# Side-chain replacements in a nanobody directed at a Spo0A C-terminal domain protein

A protein surface that mixes hydrocarbon with charged and polar groups poses a double problem: a binder must cover the nonpolar parts closely without depriving the polar parts of the hydrogen bonds they made with water. The site examined here, on the sporulation initiation factor Spo0A C-terminal domain-containing protein from Pumilibacter, was of this kind, with helical leucines and aromatic rings lying among lysine, arginine, aspartate and asparagine. All structures and outcomes were computed, and no binding was measured.

Target sequence: MEKQVTRMTVQRLLISLGVTPKSNGYRYLTSAIMIKLEKRPGDVTMLRLCEQLGAENNATAASVERSMRFAIERAYNLNKLSGINDLFNAYVITKSPTLSDFIMYLVEYLDSFYQFDDLRIV

Starting nanobody sequence: QVQLVESGGGLVQSGDSLRLSCTASGRSIRFFSLGWYRQAPGKRRELVADIDFLLVITYADSVKGRFTISRDNTKDTVYLQMNSLKPEDTAVYYCNARLEPSGLEYWGKGTQVTVSS

Here is the predicted structure of the unmutated complex.
């Protein structure tokens, strides 16, 4: 059974974990996860990722990082990130995750159970 | 623990419709992949339809266009709308729930669907 990851797939995952469409971090996190799905772990540092997103969105890398961190921290403080523990049936989230760890958890889940459609290869 | 209870099976004529329901209890199925499988006498259990928590849907080729899977997380329920039923759809239909990262999997006891000519 082959399931495809799309931008909508990533967006639904973020919403299910309490990252709402209203936040600036939602759009940045969506794009960050899509970029990470295209490349293997270790290909793109968090700094370079934030620099790329900043350049693409007329924003500083620091502003991009803060927007993403705020969305994650808000979801954690509203007790919505416990959904990651439910998804893995394990205590993965014991404290507010770093931006890097949050992205890693979601990329690893999507990489394990979905296929990424990289149109650049076609 | 998750317990799955199917309902909606029965005996119908070719061309009729049926709607199966499966309700979970014990814990929320919000993050579960939910599916319908069927087994006819002397055959292997086969996937009919699957819907994951991100709403990615898969159908068996033999039911595409005739069957529709859906879920209602507020009721912890998954549905299978079966239209244009054929005698070859006759089987016991099983509800399945999986939480794939952990390997948790639960099955219902099944509901009989019989389609006469």
């Amino acid at each position: 059974m082959e399931k495809q990851v799309t931008r909508m797939t990533v967006q639904r995952l973020l919403i299910s974990l309490g990252v709402t469409p209203k936040s600036n971090g939602y759009r940045y996190l969506t794009s960050a996860i899509m970029i990470k799905l295209e490349k293997r772990p270790g290909d793109v540092t968090m700094l370079r990722l934030c620099e790329q997103l900043g350049a693409e969105n007329n924003a500083t890398a620091a502003s991009v990082e803060r927007s993403m961190r705020f969305a994650i921290e808000r979801a954690y403080n509203l007790n919505k990130l416990s959904g990651i523990n439910d998804l893995f049936n394990a205590y993965v989230i014991t404290k507010s995750p770093t931006l890097s760890d949050f992205i890693m958890y979601l990329v690893e889940y999507l990489d394990s159970f979905y296929q990424f459609d990289d149109l650049r290869i076609v | 623990q998750v317990q799955l209870v199917e309902s909606g099976g029965g005996l119908v004529q070719s061309g009729d419709s049926l709607r199966l329901s499966c309700t979970a209890s014990g814990r929320s199925i919000r993050f579960f992949s939910l599916g319908w499988y069927r087994q006819a006498p002397g055959k292997r259990r086969e996937l009919v339809a699957d819907i994951d928590f991100l709403l990615v849907i898969t159908y068996a080729d033999s039911v595409k266009g005739r069957f529709t899977i859906s879920r209602d997380n507020t009721k912890d329920t998954v549905y299978l709308q079966m239209n244009s039923l054929k005698p070859e759809d006759t089987a016991v239909y099983y509800c399945n729930a999986r939480l794939e990262p952990s390997g948790l999997e639960y099955w219902g006891k099944g509901t009989q669907v019989t389609v006469s000519s």

Residues are numbered sequentially along each chain, without an antibody numbering scheme. In each round, a script made replacements in the nanobody's binding loops (CDR1 to CDR3), and the variant was compared with the best design so far.

## Aspartate 52 to leucine and leucine 54 to phenylalanine

In CDR2, Asp52 formed a salt bridge with the target's Lys3 and a hydrogen bond with its Tyr114. Leu54 lay against target residues Thr9, Arg12, Leu13 and Tyr114, with a backbone hydrogen bond to Arg12. Replacing both was disfavored by the calculation. The nanobody shifted, Leu52 met the target's Phe113, and Phe54 exchanged Tyr114 for Tyr109. The salt bridge and both hydrogen bonds disappeared, a loss that the added nonpolar contact apparently could not repay.

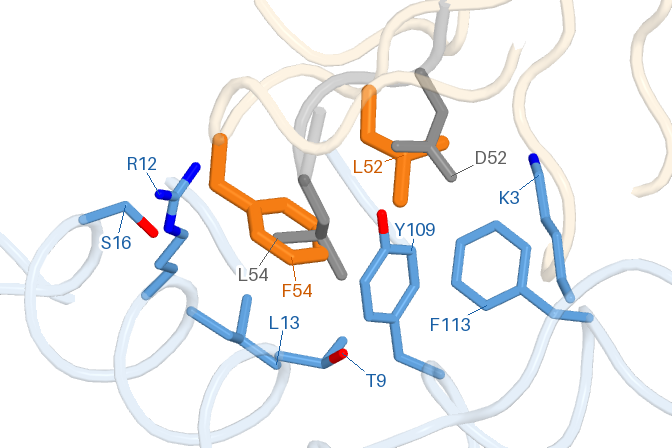
Aspartate 52 to leucine and leucine 54 to phenylalanine near target Lys3, Arg12 and Phe113, with old side chains gray, new ones orange and target residues blue. In every panel, a dashed line is a polar contact in that particular model; the text goes by what most predictions agree on, which may be fewer bonds.

## Phenylalanine 31 to tryptophan and threonine 58 to tryptophan

Phe31 in CDR1 covered the target's Leu17, Gly83, Asp86 and Leu87, while Thr58 in CDR2 touched its Met1. The variant was predicted to bind better and became the best design so far. Trp31 kept those neighbors, reached the target's Ser16 and hydrogen-bonded to Asp86; Trp58 remained on Met1. An indole offers both a broad face and an NH donor, which plausibly suited a nonpolar patch bordered by aspartate, although neither replacement was tested alone.

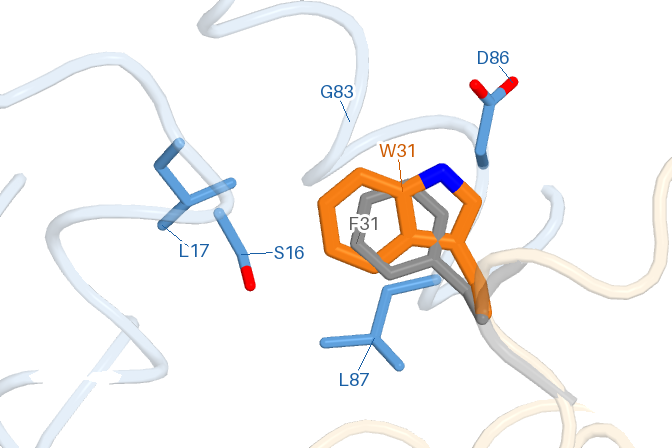
Phenylalanine 31 to tryptophan beside target Ser16, Leu17, Gly83, Asp86 and Leu87.

## Arginine 27 to lysine and phenylalanine 53 to arginine

Arg27 in CDR1 hydrogen-bonded to the target's Asn89 and Asp86 backbone, and Phe53 in CDR2 rested on its Leu13, Leu87 and Tyr109. This pair of replacements underperformed severely in silico, leaving no reliable model of the complex. Placing a charge among leucines may have been costly, and lysine cannot fully reproduce arginine's spread of hydrogen-bond donors.

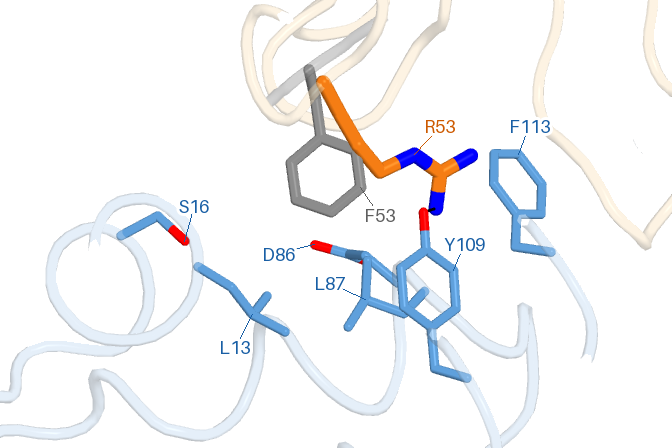
Phenylalanine 53 to arginine near target Leu13, Leu87 and Tyr109.

## Aspartate 52 to glycine and leucine 54 to tryptophan

Asp52 still paired with the target's Lys3, and Leu54 still sat among its Thr9, Arg12, Leu13 and Tyr114. The calculation strongly disfavored the variant and could not place it with confidence. Glycine removed the charge partner for Lys3, while tryptophan probably demanded more room than leucine's niche offered.

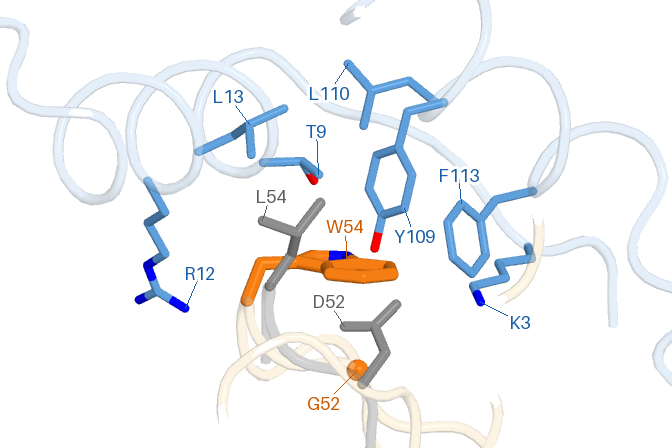
Leucine 54 to tryptophan and aspartate 52 to glycine near target Lys3, Thr9, Arg12 and Leu13.

## Leucine 54 to tyrosine and proline 101 to tyrosine

This round changed Leu54, beside the target's Leu13, together with Pro101 in CDR3, which contacted target Leu87, Phe88, Tyr109 and Phe113. Predicted binding was much worse, and no dependable arrangement emerged. Both original side chains were compact and well surrounded, so either ring could have caused crowding.

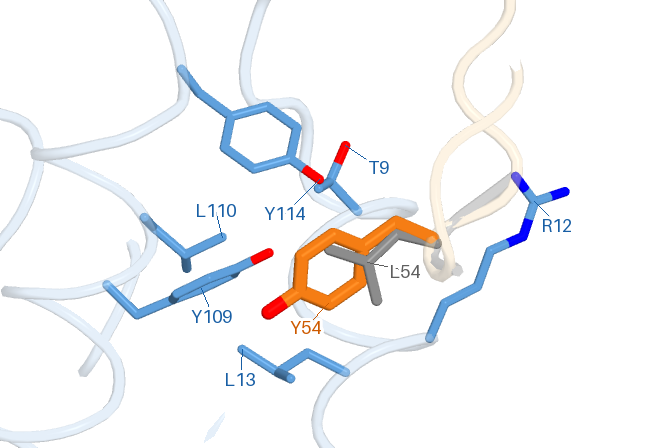
Leucine 54 to tyrosine, laid onto the earlier design's pose, near target Thr9, Arg12, Leu13 and Tyr114.

## Phenylalanine 53 to leucine

Phe53, lying against the target's Leu13, Leu87 and Tyr109, was replaced alone. The change was predicted to be beneficial and was carried forward. Leu53 retained only Tyr109, and the nanobody's Asp52 and Leu54 lost their interactions with target Tyr114. Meanwhile, framework residues Tyr37, Arg44 and Arg45 reached the target's C-terminal Leu119, Ile121 and Val122. The local contacts did not explain the gain, though a smaller nonpolar side chain may have let the nanobody settle more comfortably.

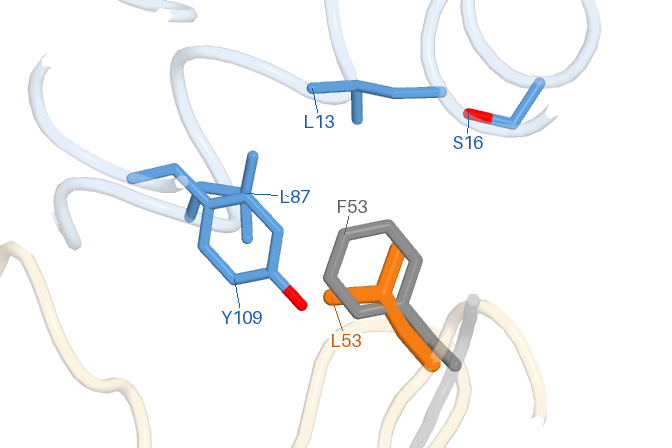
Phenylalanine 53 to leucine near target Leu13, Ser16, Leu87 and Tyr109.

## Valine 56 to glutamine and leucine 99 to phenylalanine

Val56 in CDR2 touched the target's Lys3, and Leu99 in CDR3 only grazed its Asp86, Leu87 and Asn89. The replacements were predicted to be strongly deleterious. Gln56 gained hydrogen bonds to the target's Thr9 and Gln4 backbone, and Phe99 lay against Asp86 and Asn89. However, the nanobody moved, and its Arg27 lost its hydrogen bonds. New bonds in one loop may thus have come at the expense of the wider fit.

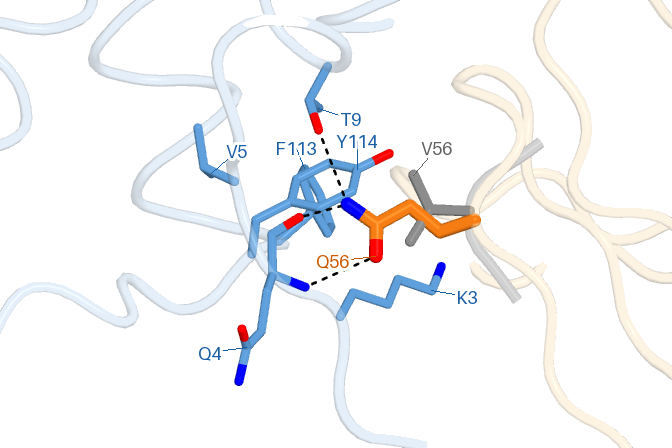
Valine 56 to glutamine near target Lys3, Gln4, Thr9 and Tyr114.

## Leucine 99 to histidine and proline 101 to alanine

Leu99 remained at the fringe of the target's Asp86, Leu87 and Asn89, while Pro101 contacted its Leu87, Phe88, Glu108 and Tyr109. The variant outperformed the best design so far in silico and succeeded it. In a shifted pose, His99 hydrogen-bonded to the backbone of Asp86 and Leu87 and lay against Phe88 and Asn89. Ala101 touched target Phe88 and Phe113, and the nanobody's Asp52 and Leu54 regained target Tyr114. Imidazole can satisfy backbone groups that leucine cannot, and alanine may have eased the approach, but their contributions were not separated.

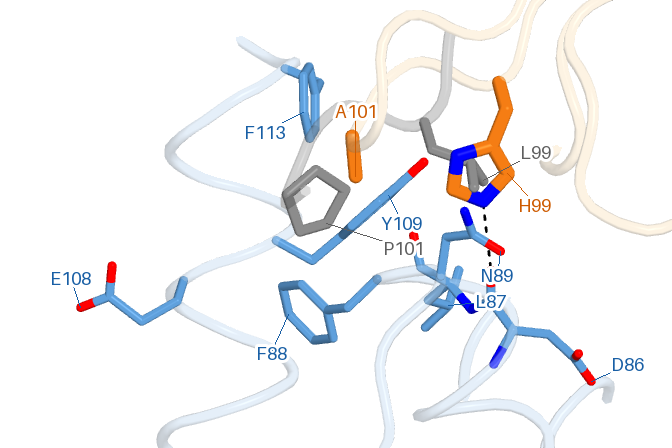
Leucine 99 to histidine and proline 101 to alanine near target Asp86, Leu87, Phe88 and Phe113.

## Histidine 99 to methionine and serine 102 to leucine

His99 engaged the target backbone at Asp86 and Leu87, and Ser102, also in CDR3, touched the target's Asn89. This variant was predicted to bind far worse, with its placement uncertain. Both replacements presented nonpolar side chains to a polar edge, probably leaving hydrogen-bonding groups unsatisfied.

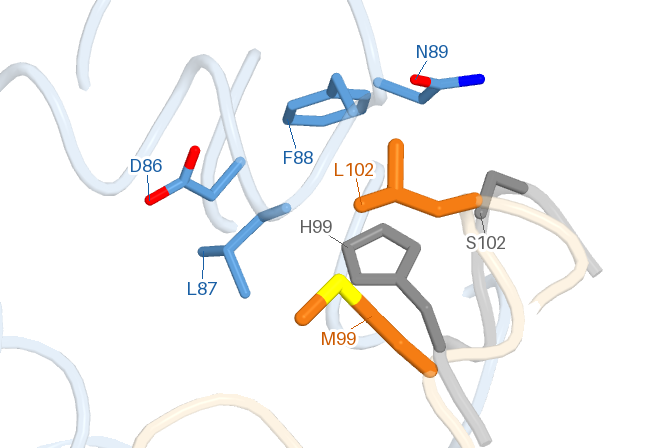
Histidine 99 to methionine and serine 102 to leucine near target Asp86, Leu87, Phe88 and Asn89.

## Tryptophan 31 to phenylalanine and alanine 101 to proline

Trp31 hydrogen-bonded to the target's Asp86, and Ala101 touched its Phe88 and Phe113. Restoring the starting residues at both positions was heavily disfavored by the calculation. Phe31 lost the hydrogen bond and the contact with target Ser16, while Pro101 traded Phe88 for Tyr109. The result was consistent with a role for the indole donor, although proline's rigidity might also have mattered.

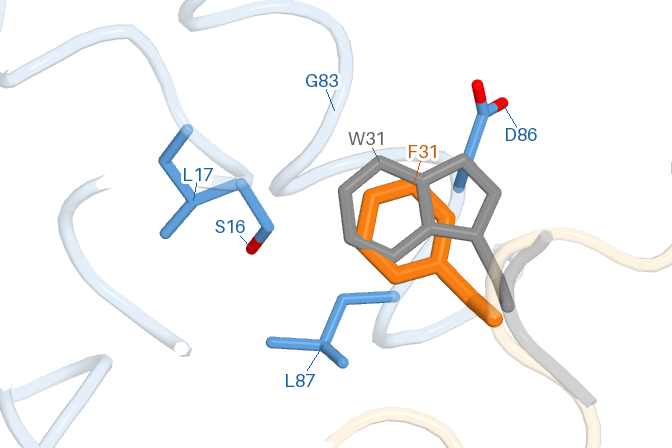
Tryptophan 31 to phenylalanine beside target Ser16, Leu17, Asp86 and Leu87.

## Leucine 54 to methionine

Leu54, nestled among the target's Thr9, Arg12, Leu13 and Tyr114, was the sole position changed. The variant markedly underperformed in silico. Met54 kept the backbone hydrogen bond and most neighbors, losing only its packing against Arg12. So large an effect from so conservative a replacement suggested that leucine's branched shape mattered, beyond its hydrophobicity.

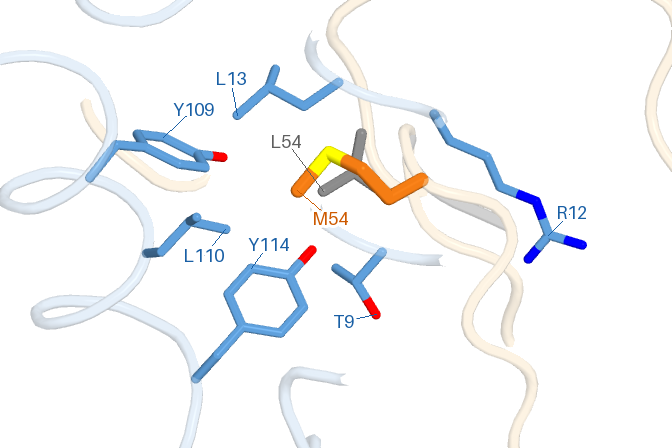
Leucine 54 to methionine among target Thr9, Arg12, Leu13 and Tyr114.

## Aspartate 52 to tryptophan and leucine 54 to tryptophan

Asp52 bridged the target's Lys3 and Tyr114, close to where Leu54 met its Leu13. Much poorer binding was predicted for the double tryptophan, and no credible complex was obtained. The indoles probably overfilled this region while also eliminating the salt bridge.

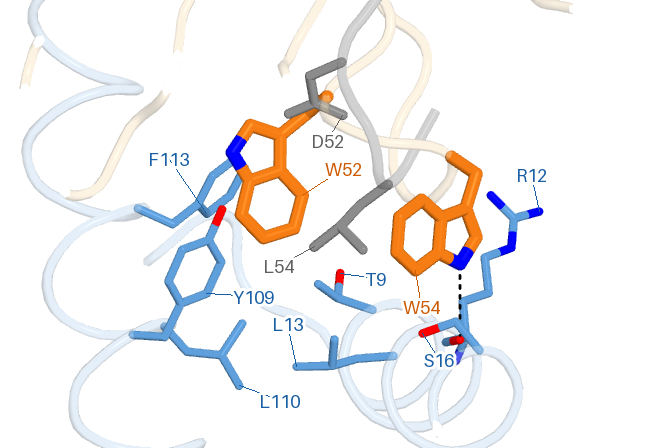
Leucine 54 to tryptophan and aspartate 52 to tryptophan near target Thr9, Arg12, Leu13 and Phe113.

## Tryptophan 31 to phenylalanine and histidine 99 to leucine

Trp31 and His99 both hydrogen-bonded to the target's Asp86, and His99 also bonded to its Leu87 backbone. Their reversion was predicted to be highly deleterious. Phe31 kept most of its packing, but Leu99 touched only target Asn89. Neither side chain could form hydrogen bonds, which likely weakened the modelled hold on this segment.

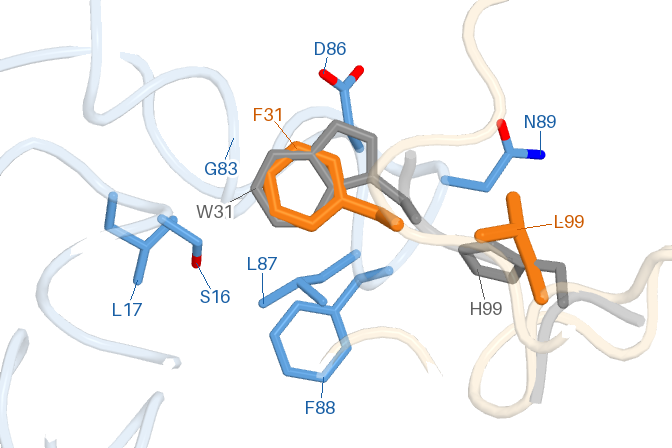
Tryptophan 31 to phenylalanine and histidine 99 to leucine near target Asp86, Leu87 and Asn89.

## Histidine 99 to phenylalanine and glutamate 100 to glutamine

His99 bonded to the target backbone, while its CDR3 neighbor Glu100 lay on the target's Phe113. The calculation disfavored the pair by a wide margin. Gln100 added hydrogen bonds to target Lys3 and Tyr109, but Phe99 scarcely reached target Asp86. A ring of roughly similar size, lacking histidine's nitrogens, appeared to be a poor substitute, though the glutamine may have shared responsibility.

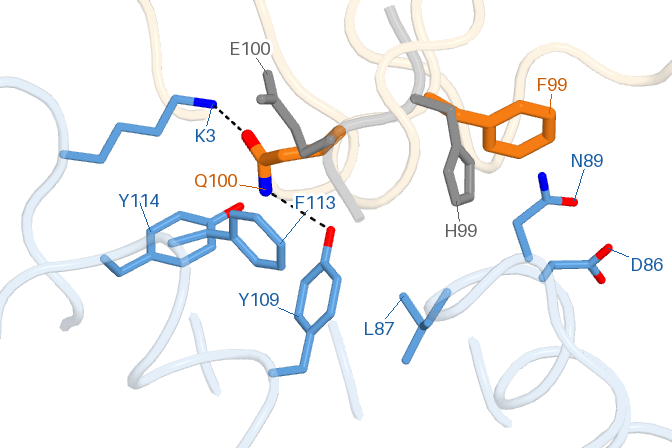
Glutamate 100 to glutamine and histidine 99 to phenylalanine near target Lys3, Asp86, Tyr109 and Phe113.

## Leucine 53 to phenylalanine and leucine 54 to proline

Leu53 now only brushed the target's Leu87, Tyr109 and Tyr114, whereas Leu54 packed closely and bonded through its backbone to target Arg12. The variant fell far behind in silico and had no well-defined position on the target. Proline lacks a backbone NH and may have distorted CDR2, and phenylalanine had already been the less favored residue at position 53.

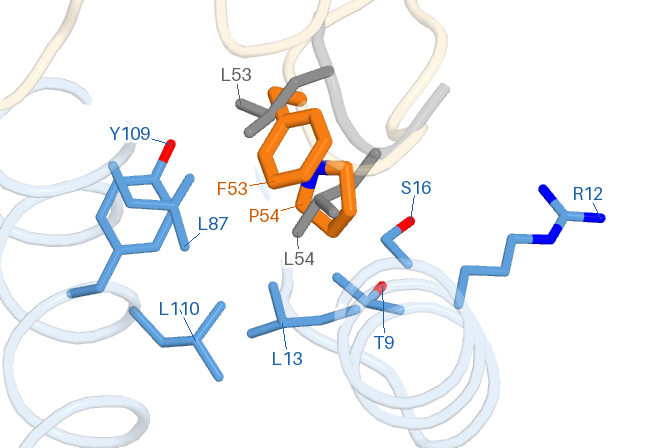
Leucine 54 to proline and leucine 53 to phenylalanine near target Arg12, Leu13, Leu87 and Tyr109.

## Leucine 53 to serine and leucine 104 to lysine

Both residues made only light contact, Leu53 with the target's Leu87, Tyr109 and Tyr114, and Leu104 in CDR3 with its Asn89. Binding was predicted to be far worse, and the complex could not be modelled reliably. Such sparse contacts offered little explanation; either leucine may have supported its own loop or shielded nonpolar surface.

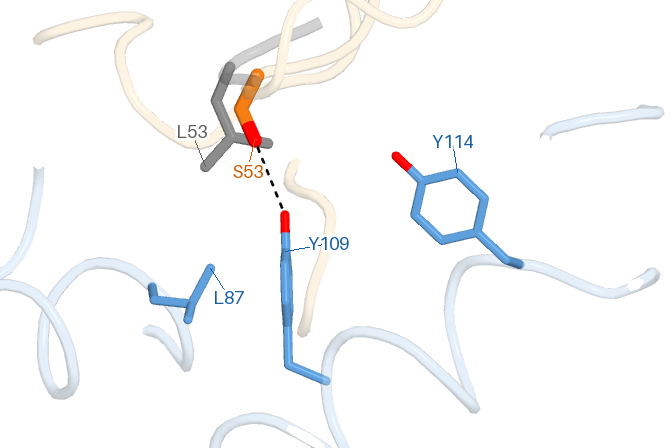
Leucine 53 to serine near target Leu87, Tyr109 and Tyr114.

## Tryptophan 31 to tyrosine and serine 102 to threonine

Trp31 spanned the target's Ser16, Leu17, Gly83, Asp86 and Leu87, and Ser102 touched its Asn89. These replacements were strongly disfavored by the calculation. Tyr31 hydrogen-bonded to the Ser16 backbone instead of Asp86 and lost Leu17, while Thr102 stayed on Asn89. The position of the donor and the breadth of the ring may both have mattered, although threonine's branching could also have strained CDR3.

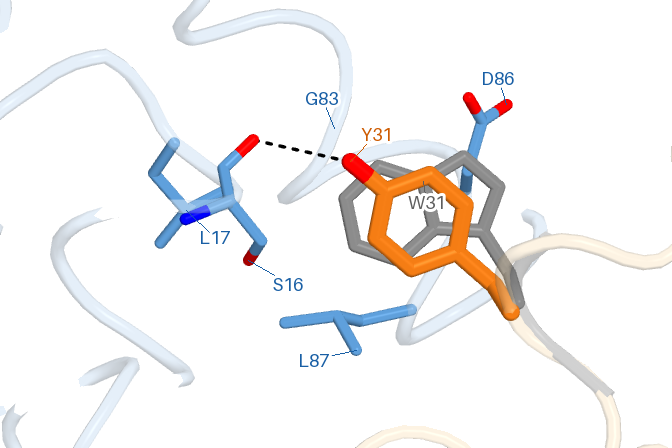
Tryptophan 31 to tyrosine beside target Ser16, Leu17, Gly83, Asp86 and Leu87.

## Aspartate 52 to phenylalanine and glutamate 100 to isoleucine

Asp52 interacted with the target's Lys3 and Tyr114, and Glu100 with its Phe113. The combination was predicted to be severely deleterious and yielded no trustworthy structure. Exchanging both carboxylates for hydrocarbon probably left Lys3 without a compensating charge.

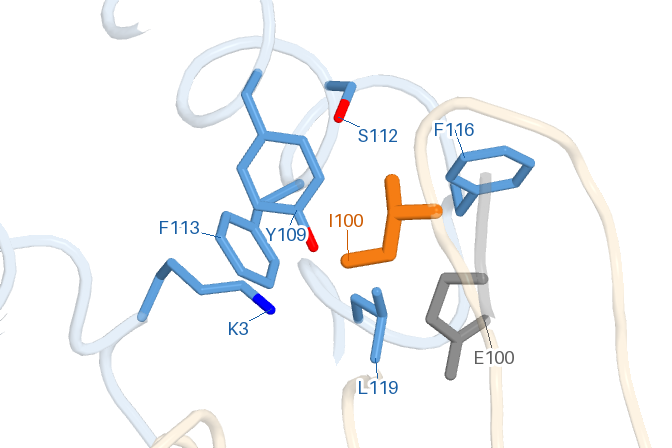
Glutamate 100 to isoleucine near target Lys3, Tyr109 and Phe113.

## The resulting design and the preferences of the site

The best design overall carried phenylalanine 31 to tryptophan, phenylalanine 53 to leucine, threonine 58 to tryptophan, leucine 99 to histidine and proline 101 to alanine. It was predicted to bind far better than the starting nanobody, with a confidently modelled interface.

Final nanobody sequence: QVQLVESGGGLVQSGDSLRLSCTASGRSIRWFSLGWYRQAPGKRRELVADIDLLLVIWYADSVKGRFTISRDNTKDTVYLQMNSLKPEDTAVYYCNARHEASGLEYWGKGTQVTVSS

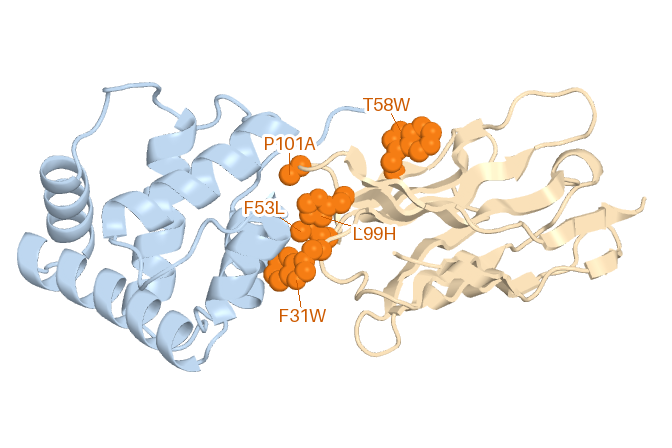
The whole final complex, with the target pale blue, the nanobody pale orange and side chains that differ from the start as orange spheres.

The predictions favored an interface resting on all three nanobody loops. In CDR1, they favored a broad ring with a donor, Trp31, covering the target's Leu17 and Leu87 and bonding to its Asp86. In CDR2, they favored acidic Asp52 opposite target Lys3 and Tyr114, branched Leu54 against target Thr9, Arg12 and Leu13, and leucine over phenylalanine at position 53. In CDR3, they favored polar His99 against the target backbone at Asp86 and Leu87, with small Ala101 beside target Phe88 and Phe113. At the margins, the nanobody's Arg27 and Ser102 met target Asn89, and its Trp58 met target Met1.

Only the preferences at positions 53 and 54 were established by single replacements, so the others remained inferences from pairs. Within that limit, the predictions argued against removing the charge at position 52, altering Leu54 even conservatively, introducing polarity at position 53, enlarging position 101, or giving up the hydrogen bonds of Trp31 and His99. They favored side chains matched in shape and polarity to their neighbors over added hydrophobic bulk alone.